Designing a nanobody against a Marinilactibacillus DUF2922 protein

A glutamine stands on a helix of the target, a polar side chain in a largely hydrophobic site, with a lysine one turn away. The target is a DUF2922 domain-containing protein from Marinilactibacillus, possibly a single domain of it, and the binder is a nanobody (VHH). Every structure here is computed, and every verdict on binding is drawn from those models rather than from experiment.

Target: MSTTLELRFKTGEGKSKTLGISQPVMGLDSEVVEAAMQKVVDQNMFEKEGVNLFESIKGARYVTRTVDELFETE

Starting nanobody: EVQLQASGGGLVQPGGSLRLSCAASGIISDGFLMSWYRQAPGKQREVVATIIFGDIRLYQDSVEGRFTISRDMAKNTVYLQMNSLKPEDTAVYFCNAFDLTRTLGDYWGQGTQVTVSS

Predicted complex (target, then binder):
Amino acid sequence: MSTTLELRFKTGEGKSKTLGISQPVMGLDSEVVEAAMQKVVDQNMFEKEGVNLFESIKGARYVTRTVDELFETE
Amino acid sequence: EVQLQASGGGLVQPGGSLRLSCAASGIISDGFLMSWYRQAPGKQREVVATIIFGDIRLYQDSVEGRFTISRDMAKNTVYLQMNSLKPEDTAVYFCNAFDLTRTLGDYWGQGTQVTVSS
């Protein structure tokens, strides 16, 4: 079982950019996460080839993956 | 309550390296956003590097590949390793902590001068 916190942004070209935090602090308040993301947006200096990577906030989510093995040959 | 102390600046020749340190006193959660900014004479303060939740590192395009932001959780300290320094990197460098626990406030350290001159 693994959990990732995904911070989802829109770029200056209208595409998506996601920052994934592995082994995140769990139970973060949505307001706290949004404030951190807004800080990145407001810093407004992270671009690649002239495109702002973090133009606006799209959303944030915890993504948890589990594996239920049906069989294993050992 | 939180006080930040930046150090490690100096005079260095082009191509040289410096390591800036920002030690925090008081309570700073390791899940928070820490940044280095710089301000050259006559220019606006700009972010150079940001480390988010201790894991993700973002860099201004002009310094990517040359600068590395990192954090020592045990010492509550953030570093900026600056390699391959150029005259354009000359500025006062400031550290910033955005505390997400309760205050949702910005904390700024005093600046440290970096001068890259031949």

Residues are numbered sequentially along each chain, not by an antibody scheme. In the starting model, the target's Gln43 forms hydrogen bonds with the binder's Ser35, Tyr37 and Thr50, and its Lys39 pairs with the binder's Asp106. The binder's CDR2 lies against the target's strand residues Leu19 and Ile21, while CDR3 meets the helix. All mutations are in the binder, and each mutant is compared with the incumbent, the best design up to that point.

1. Thr50Asp with Leu58Gln is predicted to destabilize the complex severely, and no reliable pose emerges. In the incumbent's CDR2, Thr50 hydrogen-bonds to the target's Gln43, and Leu58 nestles among the target's Leu19, Val40, Phe46 and Phe54. Burying a charge at the first position or an amide at the second would plausibly be costly, and either could be responsible.

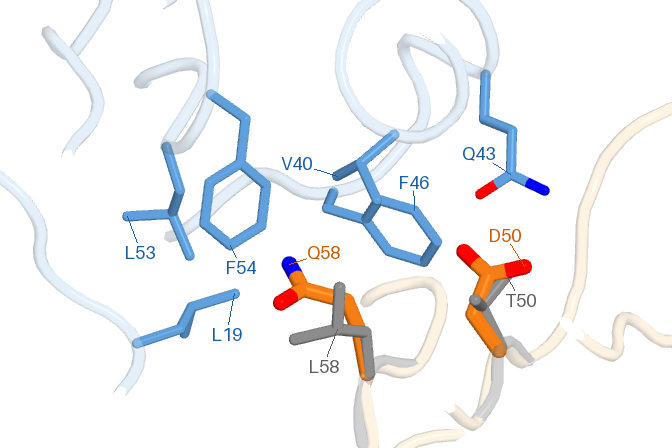
Thr50Asp and Leu58Gln overlaid on the incumbent's pose near the target's Leu19, Val40, Gln43, Phe46 and Phe54, with old side chains gray, new ones orange and target residues blue. The close-ups each come from a single predicted structure, whose polar contacts are dashed; the text follows the consensus of the predictions, so the two can differ.

2. The mutant carrying Ile52Gln and Asp55Ser, both in CDR2, is predicted to bind far worse. Ile52 only grazes the target's Leu7, Leu19 and Val40, while Asp55 hydrogen-bonds to the backbone of the target's Ser22. The mutant cannot be placed with confidence, so the cause is uncertain, but glutamine would find few polar partners among those aliphatic side chains.

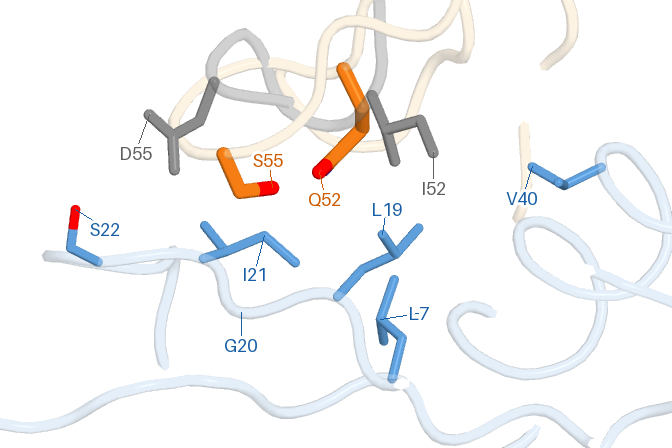
Ile52Gln and Asp55Ser overlaid on the incumbent's pose beside the target's Leu7, Leu19, Ser22 and Val40.

3. For Asn96Glu and Asp106Tyr in CDR3, the predicted effect is negative. Glu96 forms a salt bridge with the target's Lys39, which Asn96 scarcely reached, but Tyr106 gives up the original bridge and finds no lasting contact. The binder's Phe98 shifts from that lysine to the target's Ala36, and the binder's Asp61 comes near the like charge of the target's Glu47. A relocated salt bridge apparently does not make up for these changes.

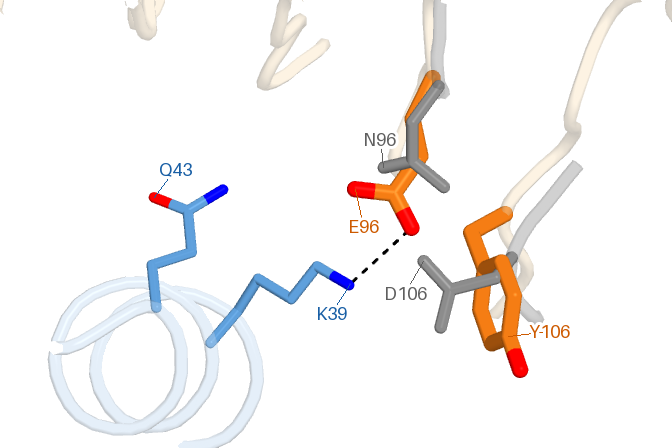
Asn96Glu and Asp106Tyr with the target's Lys39 and Gln43.

4. Ser35Arg together with Leu58Ser is predicted to weaken binding greatly, leaving no trustworthy pose. In CDR1, arginine is much longer than the serine that bonds to the target's Gln43 and may not fit. Serine at 58 would leave much of the hydrophobic patch around the target's Val40 and Phe46 unfilled.

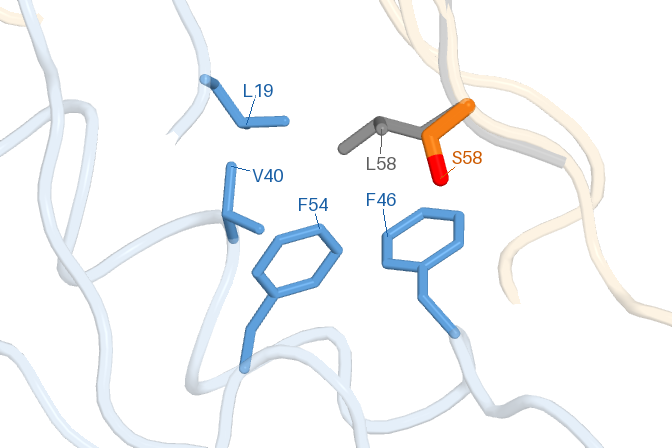
Leu58Ser overlaid on the incumbent's pose among the target's Leu19, Val40, Phe46 and Phe54.

5. Asp55Ser with Ile56Val leaves predicted binding essentially unchanged, and the incumbent stays. Ser55 loses the hydrogen bond to the target's Ser22 and just brushes its Ile21. Val56 keeps isoleucine's contacts with the target's Leu19 and Ile21, though not with Gly20. The backbone bond thus seems dispensable, which points to Ile52Gln as the likelier source of trouble in mutant 2.

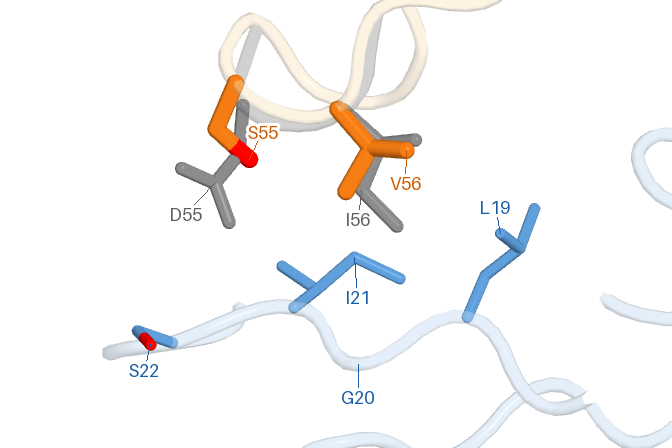
Asp55Ser and Ile56Val along the target's Leu19, Gly20, Ile21 and Ser22.

6. Phe53Met and Leu100Asn are predicted to stabilize the complex, and this mutant becomes the incumbent. In CDR2, Phe53 rested on the target's Ile21 and Leu28, whereas Met53 reaches Ile21, Pro24 and Val25. In CDR3, Asn100 keeps leucine's contact with the target's Val32 but releases Ala36, which the binder's Phe32 and Phe98 now touch. The binder's Ile56 slips off the target's Ile21. Flexible methionine may follow this surface better than a rigid ring, but the gain belongs to the pair.

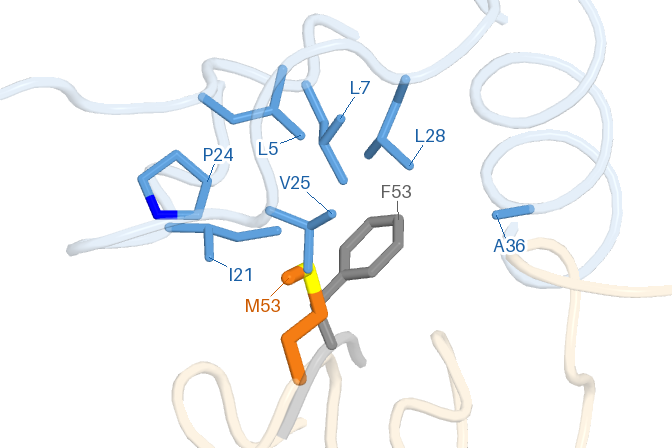
Phe53Met with the target's Ile21, Pro24, Val25 and Leu28.

7. Adding Ile52Phe and Gly105Thr is predicted to strengthen binding, so both are carried forward. Phe52 sits against the target's Leu7, Leu19 and Val40, in a region that isoleucine only skimmed. The binder's Met53, Ile56 and Leu58 gain contacts with the target's Val33, Ile21 and Val40, respectively, while the binder's Phe32, Glu46 and Asp55 lose contacts. Position 105 in CDR3 makes no steady contact before or after. Better filling of a hydrophobic hollow is the likely explanation, although an effect of threonine on the loop cannot be excluded.

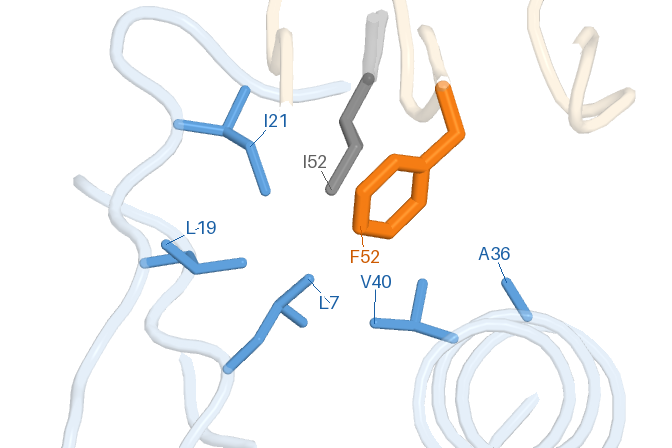
Ile52Phe among the target's Leu7, Leu19, Ile21, Ala36 and Val40.

8. With Met53Asp and Tyr59Trp in CDR2, the predicted effect is strongly negative, and the binding mode becomes uncertain. Met53 lies on the target's Ile21 and Val33, which cannot repay the cost of stripping water from a carboxylate. Tyr59 hardly meets the target's Phe46, but a larger ring there might disturb its neighbors.

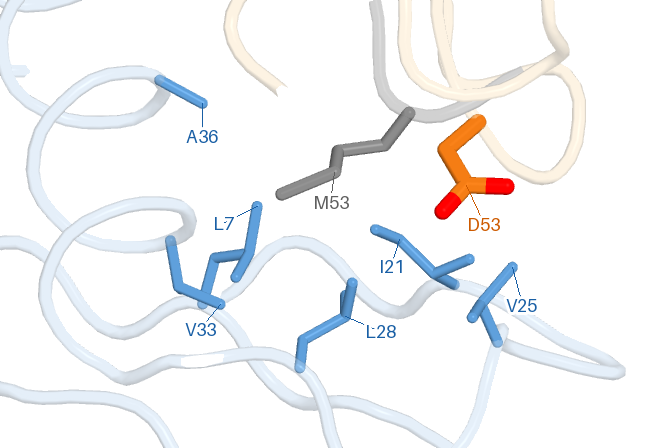
Met53Asp near the target's Ile21, Val25, Leu28 and Val33.

9. The Ser29Leu and Phe98Tyr mutant is predicted to bind better and replaces the incumbent. Neither serine nor leucine at CDR1 position 29 holds a contact with the target, and Tyr98 in CDR3 lies against the target's Lys39 just as phenylalanine did. The contacts do not explain the improvement.

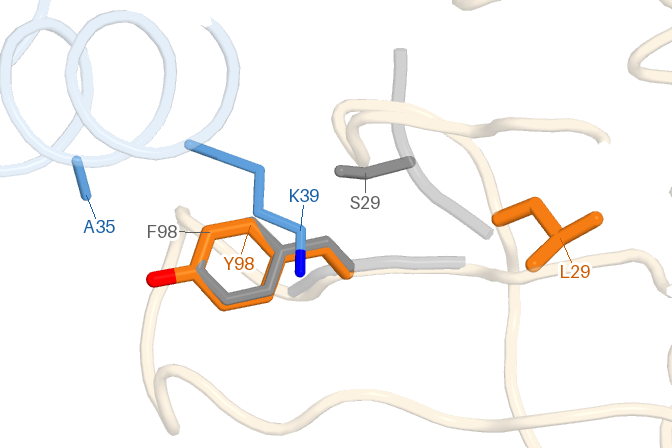
Ser29Leu and Phe98Tyr, with the target's Ala35 and Lys39.

10. Leu33Arg with Asp106Ser is predicted to weaken binding sharply, with no dependable pose. Leu33 in CDR1 leans on the target's Ala36 and Lys39, and Asp106 balances that lysine's charge. The mutations bring a positive charge toward the lysine while removing its acidic partner, so repulsion is a reasonable inference.

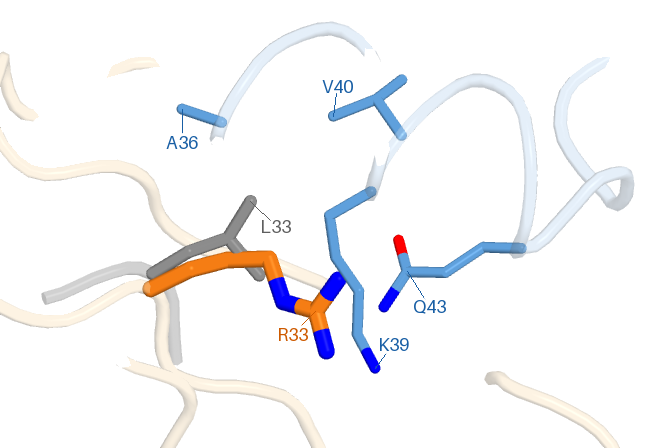
Leu33Arg overlaid on the incumbent's pose beside the target's Ala36, Lys39, Val40 and Gln43.

11. Combining Phe52Tyr and Asp106Phe is predicted to destabilize the complex greatly, and the pose is again in doubt. Phe52 is surrounded by the target's Leu7, Leu19, Ala36 and Val40, where an added hydroxyl may lack both room and a partner. Phe106 cannot form the salt bridge to the target's Lys39. Every mutant so far that replaces Asp106 fares worse, though always with a second mutation.

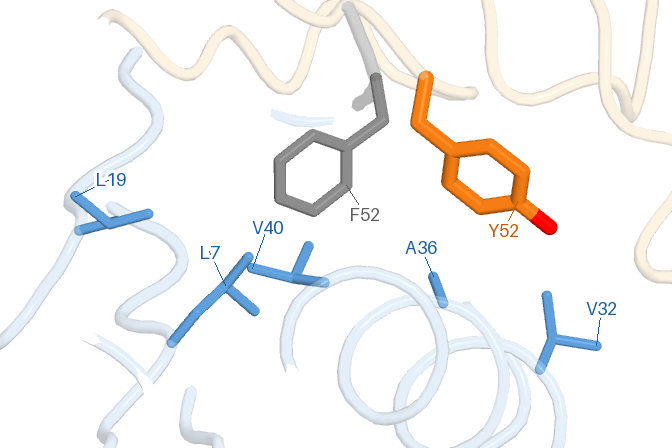
Phe52Tyr among the target's Leu7, Leu19, Ala36 and Val40.

12. Ser35Lys and Asn100Trp give a mutant that is predicted to bind much worse and has no convincing pose. In the current incumbent, Asn100 hydrogen-bonds to the backbone of the target's Val32 and fits against its Ala35 and Ala36. Tryptophan may be too bulky so close to the helix, and lysine, like arginine earlier, probably cannot reproduce the short bond from Ser35 to the target's Gln43.

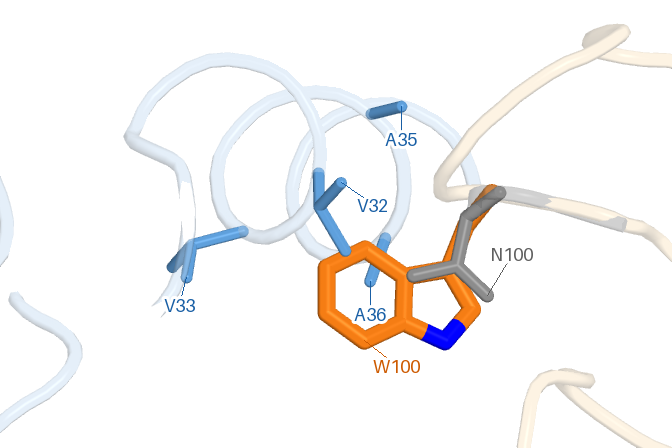
Asn100Trp overlaid on the incumbent's pose against the target's Val32, Val33, Ala35 and Ala36.

13. The predicted effect of Ser35Val with Leu58Tyr is a large loss of binding, without a reliable model of the complex. Valine is small but has no hydroxyl to offer the target's Gln43. Tyrosine may overfill the space that Leu58 occupies between the target's Leu19, Val40, Phe46 and Phe54. Alongside the glutamine and serine mutants, this suggests that both size and nonpolar character matter at 58.

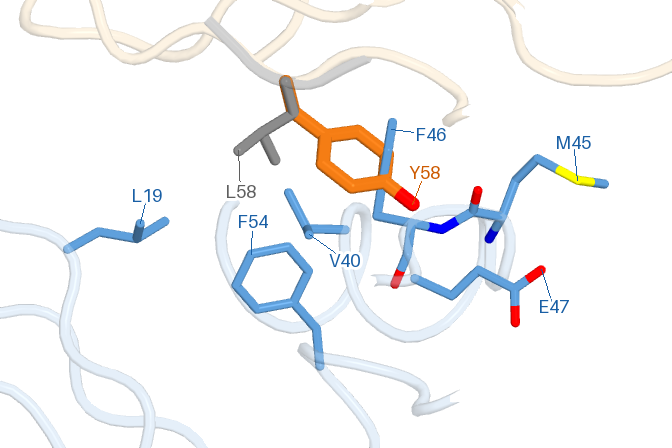
Leu58Tyr overlaid on the incumbent's pose among the target's Leu19, Val40, Phe46 and Phe54.

14. Met53Glu with Tyr59Trp is predicted to weaken binding drastically, and no clear pose is found. Glutamate is closer to methionine in length than aspartate is, yet it would still bring a charge to the target's Ile21 and Val33. Because Trp59 accompanies both acidic substitutions, their own cost remains unknown.

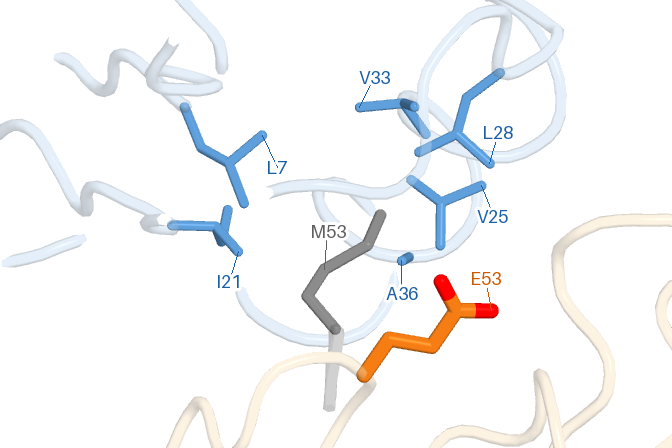
Met53Glu near the target's Ile21, Val25, Leu28 and Val33.

15. Leu33Trp paired with Tyr59Trp is predicted to destabilize the complex heavily, and its placement is unreliable. An indole at 33 could crowd the target's Ala36 and Lys39, where leucine fits. Trp59 has now appeared in three strongly unfavorable mutants and may be a liability itself, although the slight contact of Tyr59 with the target's Phe46 does not show why.

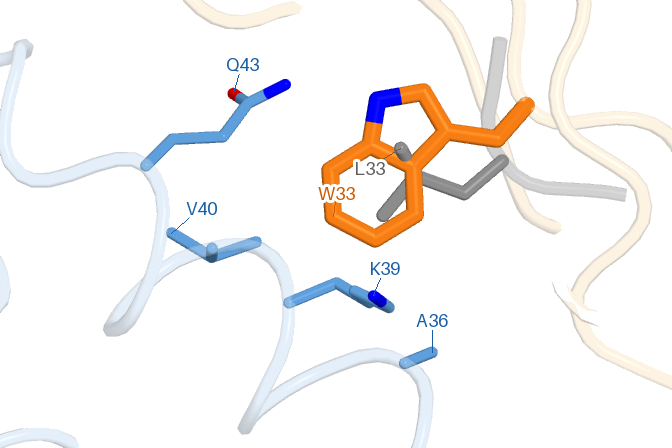
Leu33Trp beside the target's Ala36, Lys39, Val40 and Gln43.

16. Ile56Leu with Tyr59Phe is predicted to be neutral, and the incumbent is retained. Leu56 covers the target's Leu19 and Ile21 as isoleucine did, and Phe59, like tyrosine, only grazes the target's Phe46. The binder's Phe52 and Met53 lose touch with the target's Ala36 and Val33, respectively, at no evident net cost. The hydroxyl at 59 appears unnecessary.

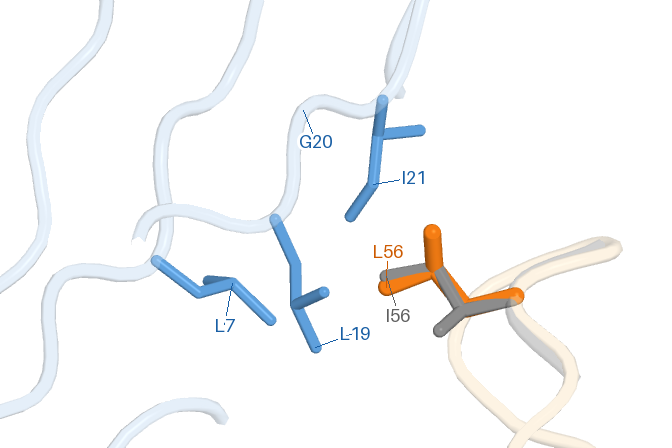
Ile56Leu with the target's Leu7, Leu19, Gly20 and Ile21.

The best design overall is mutant 9, which carries Ser29Leu, Ile52Phe, Phe53Met, Phe98Tyr, Leu100Asn and Gly105Thr. It is predicted to bind far better than the starting nanobody, and its interface is modelled with confidence.

Final nanobody: EVQLQASGGGLVQPGGSLRLSCAASGIILDGFLMSWYRQAPGKQREVVATIFMGDIRLYQDSVEGRFTISRDMAKNTVYLQMNSLKPEDTAVYFCNAYDNTRTLTDYWGQGTQVTVSS

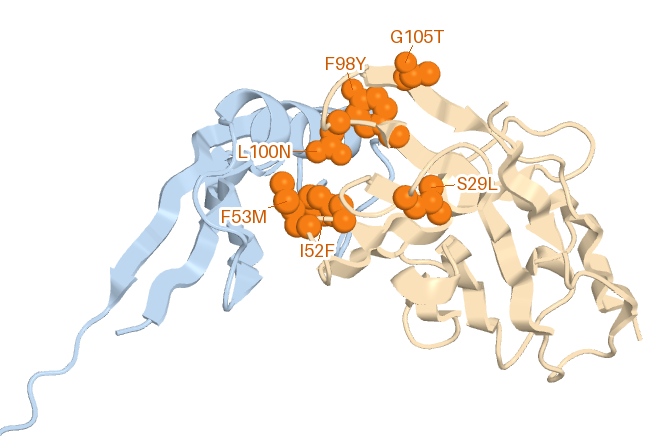
The whole final complex, with the target pale blue, the binder pale orange and the side chains that differ from the start as orange spheres.

For this target, the predictions favor a binder whose CDR2 fills the hydrophobic surface between helix and strands. That means phenylalanine at 52 against the target's Leu7, Leu19, Ala36 and Val40, methionine at 53 against Ile21 and Val33, and leucine at 58 against Leu19, Val40, Phe46 and Phe54. Binder position 56 accepts isoleucine, valine or leucine, 55 tolerates serine, and 59 takes tyrosine or phenylalanine.

Along the helix, the predictions favor keeping the hydroxyls of the binder's Ser35, Tyr37 and Thr50 around the target's Gln43. They also favor the binder's Leu33, an aromatic ring at 98 and Asp106 around the target's Lys39, with a compact asparagine at 100 near the backbone of the target's Val32. In the framework, the binder's Val47 and Gln60 cover the target's Met45, though neither is varied here.

The models argue against polar groups at binder positions 52 and 58, charges at 33, 35, 50 and 53, loss of the hydroxyl at 35 or the acid at 106, and tryptophan at 33, 59 or 100. Since every mutant carries two mutations, each of these preferences is an inference from paired changes.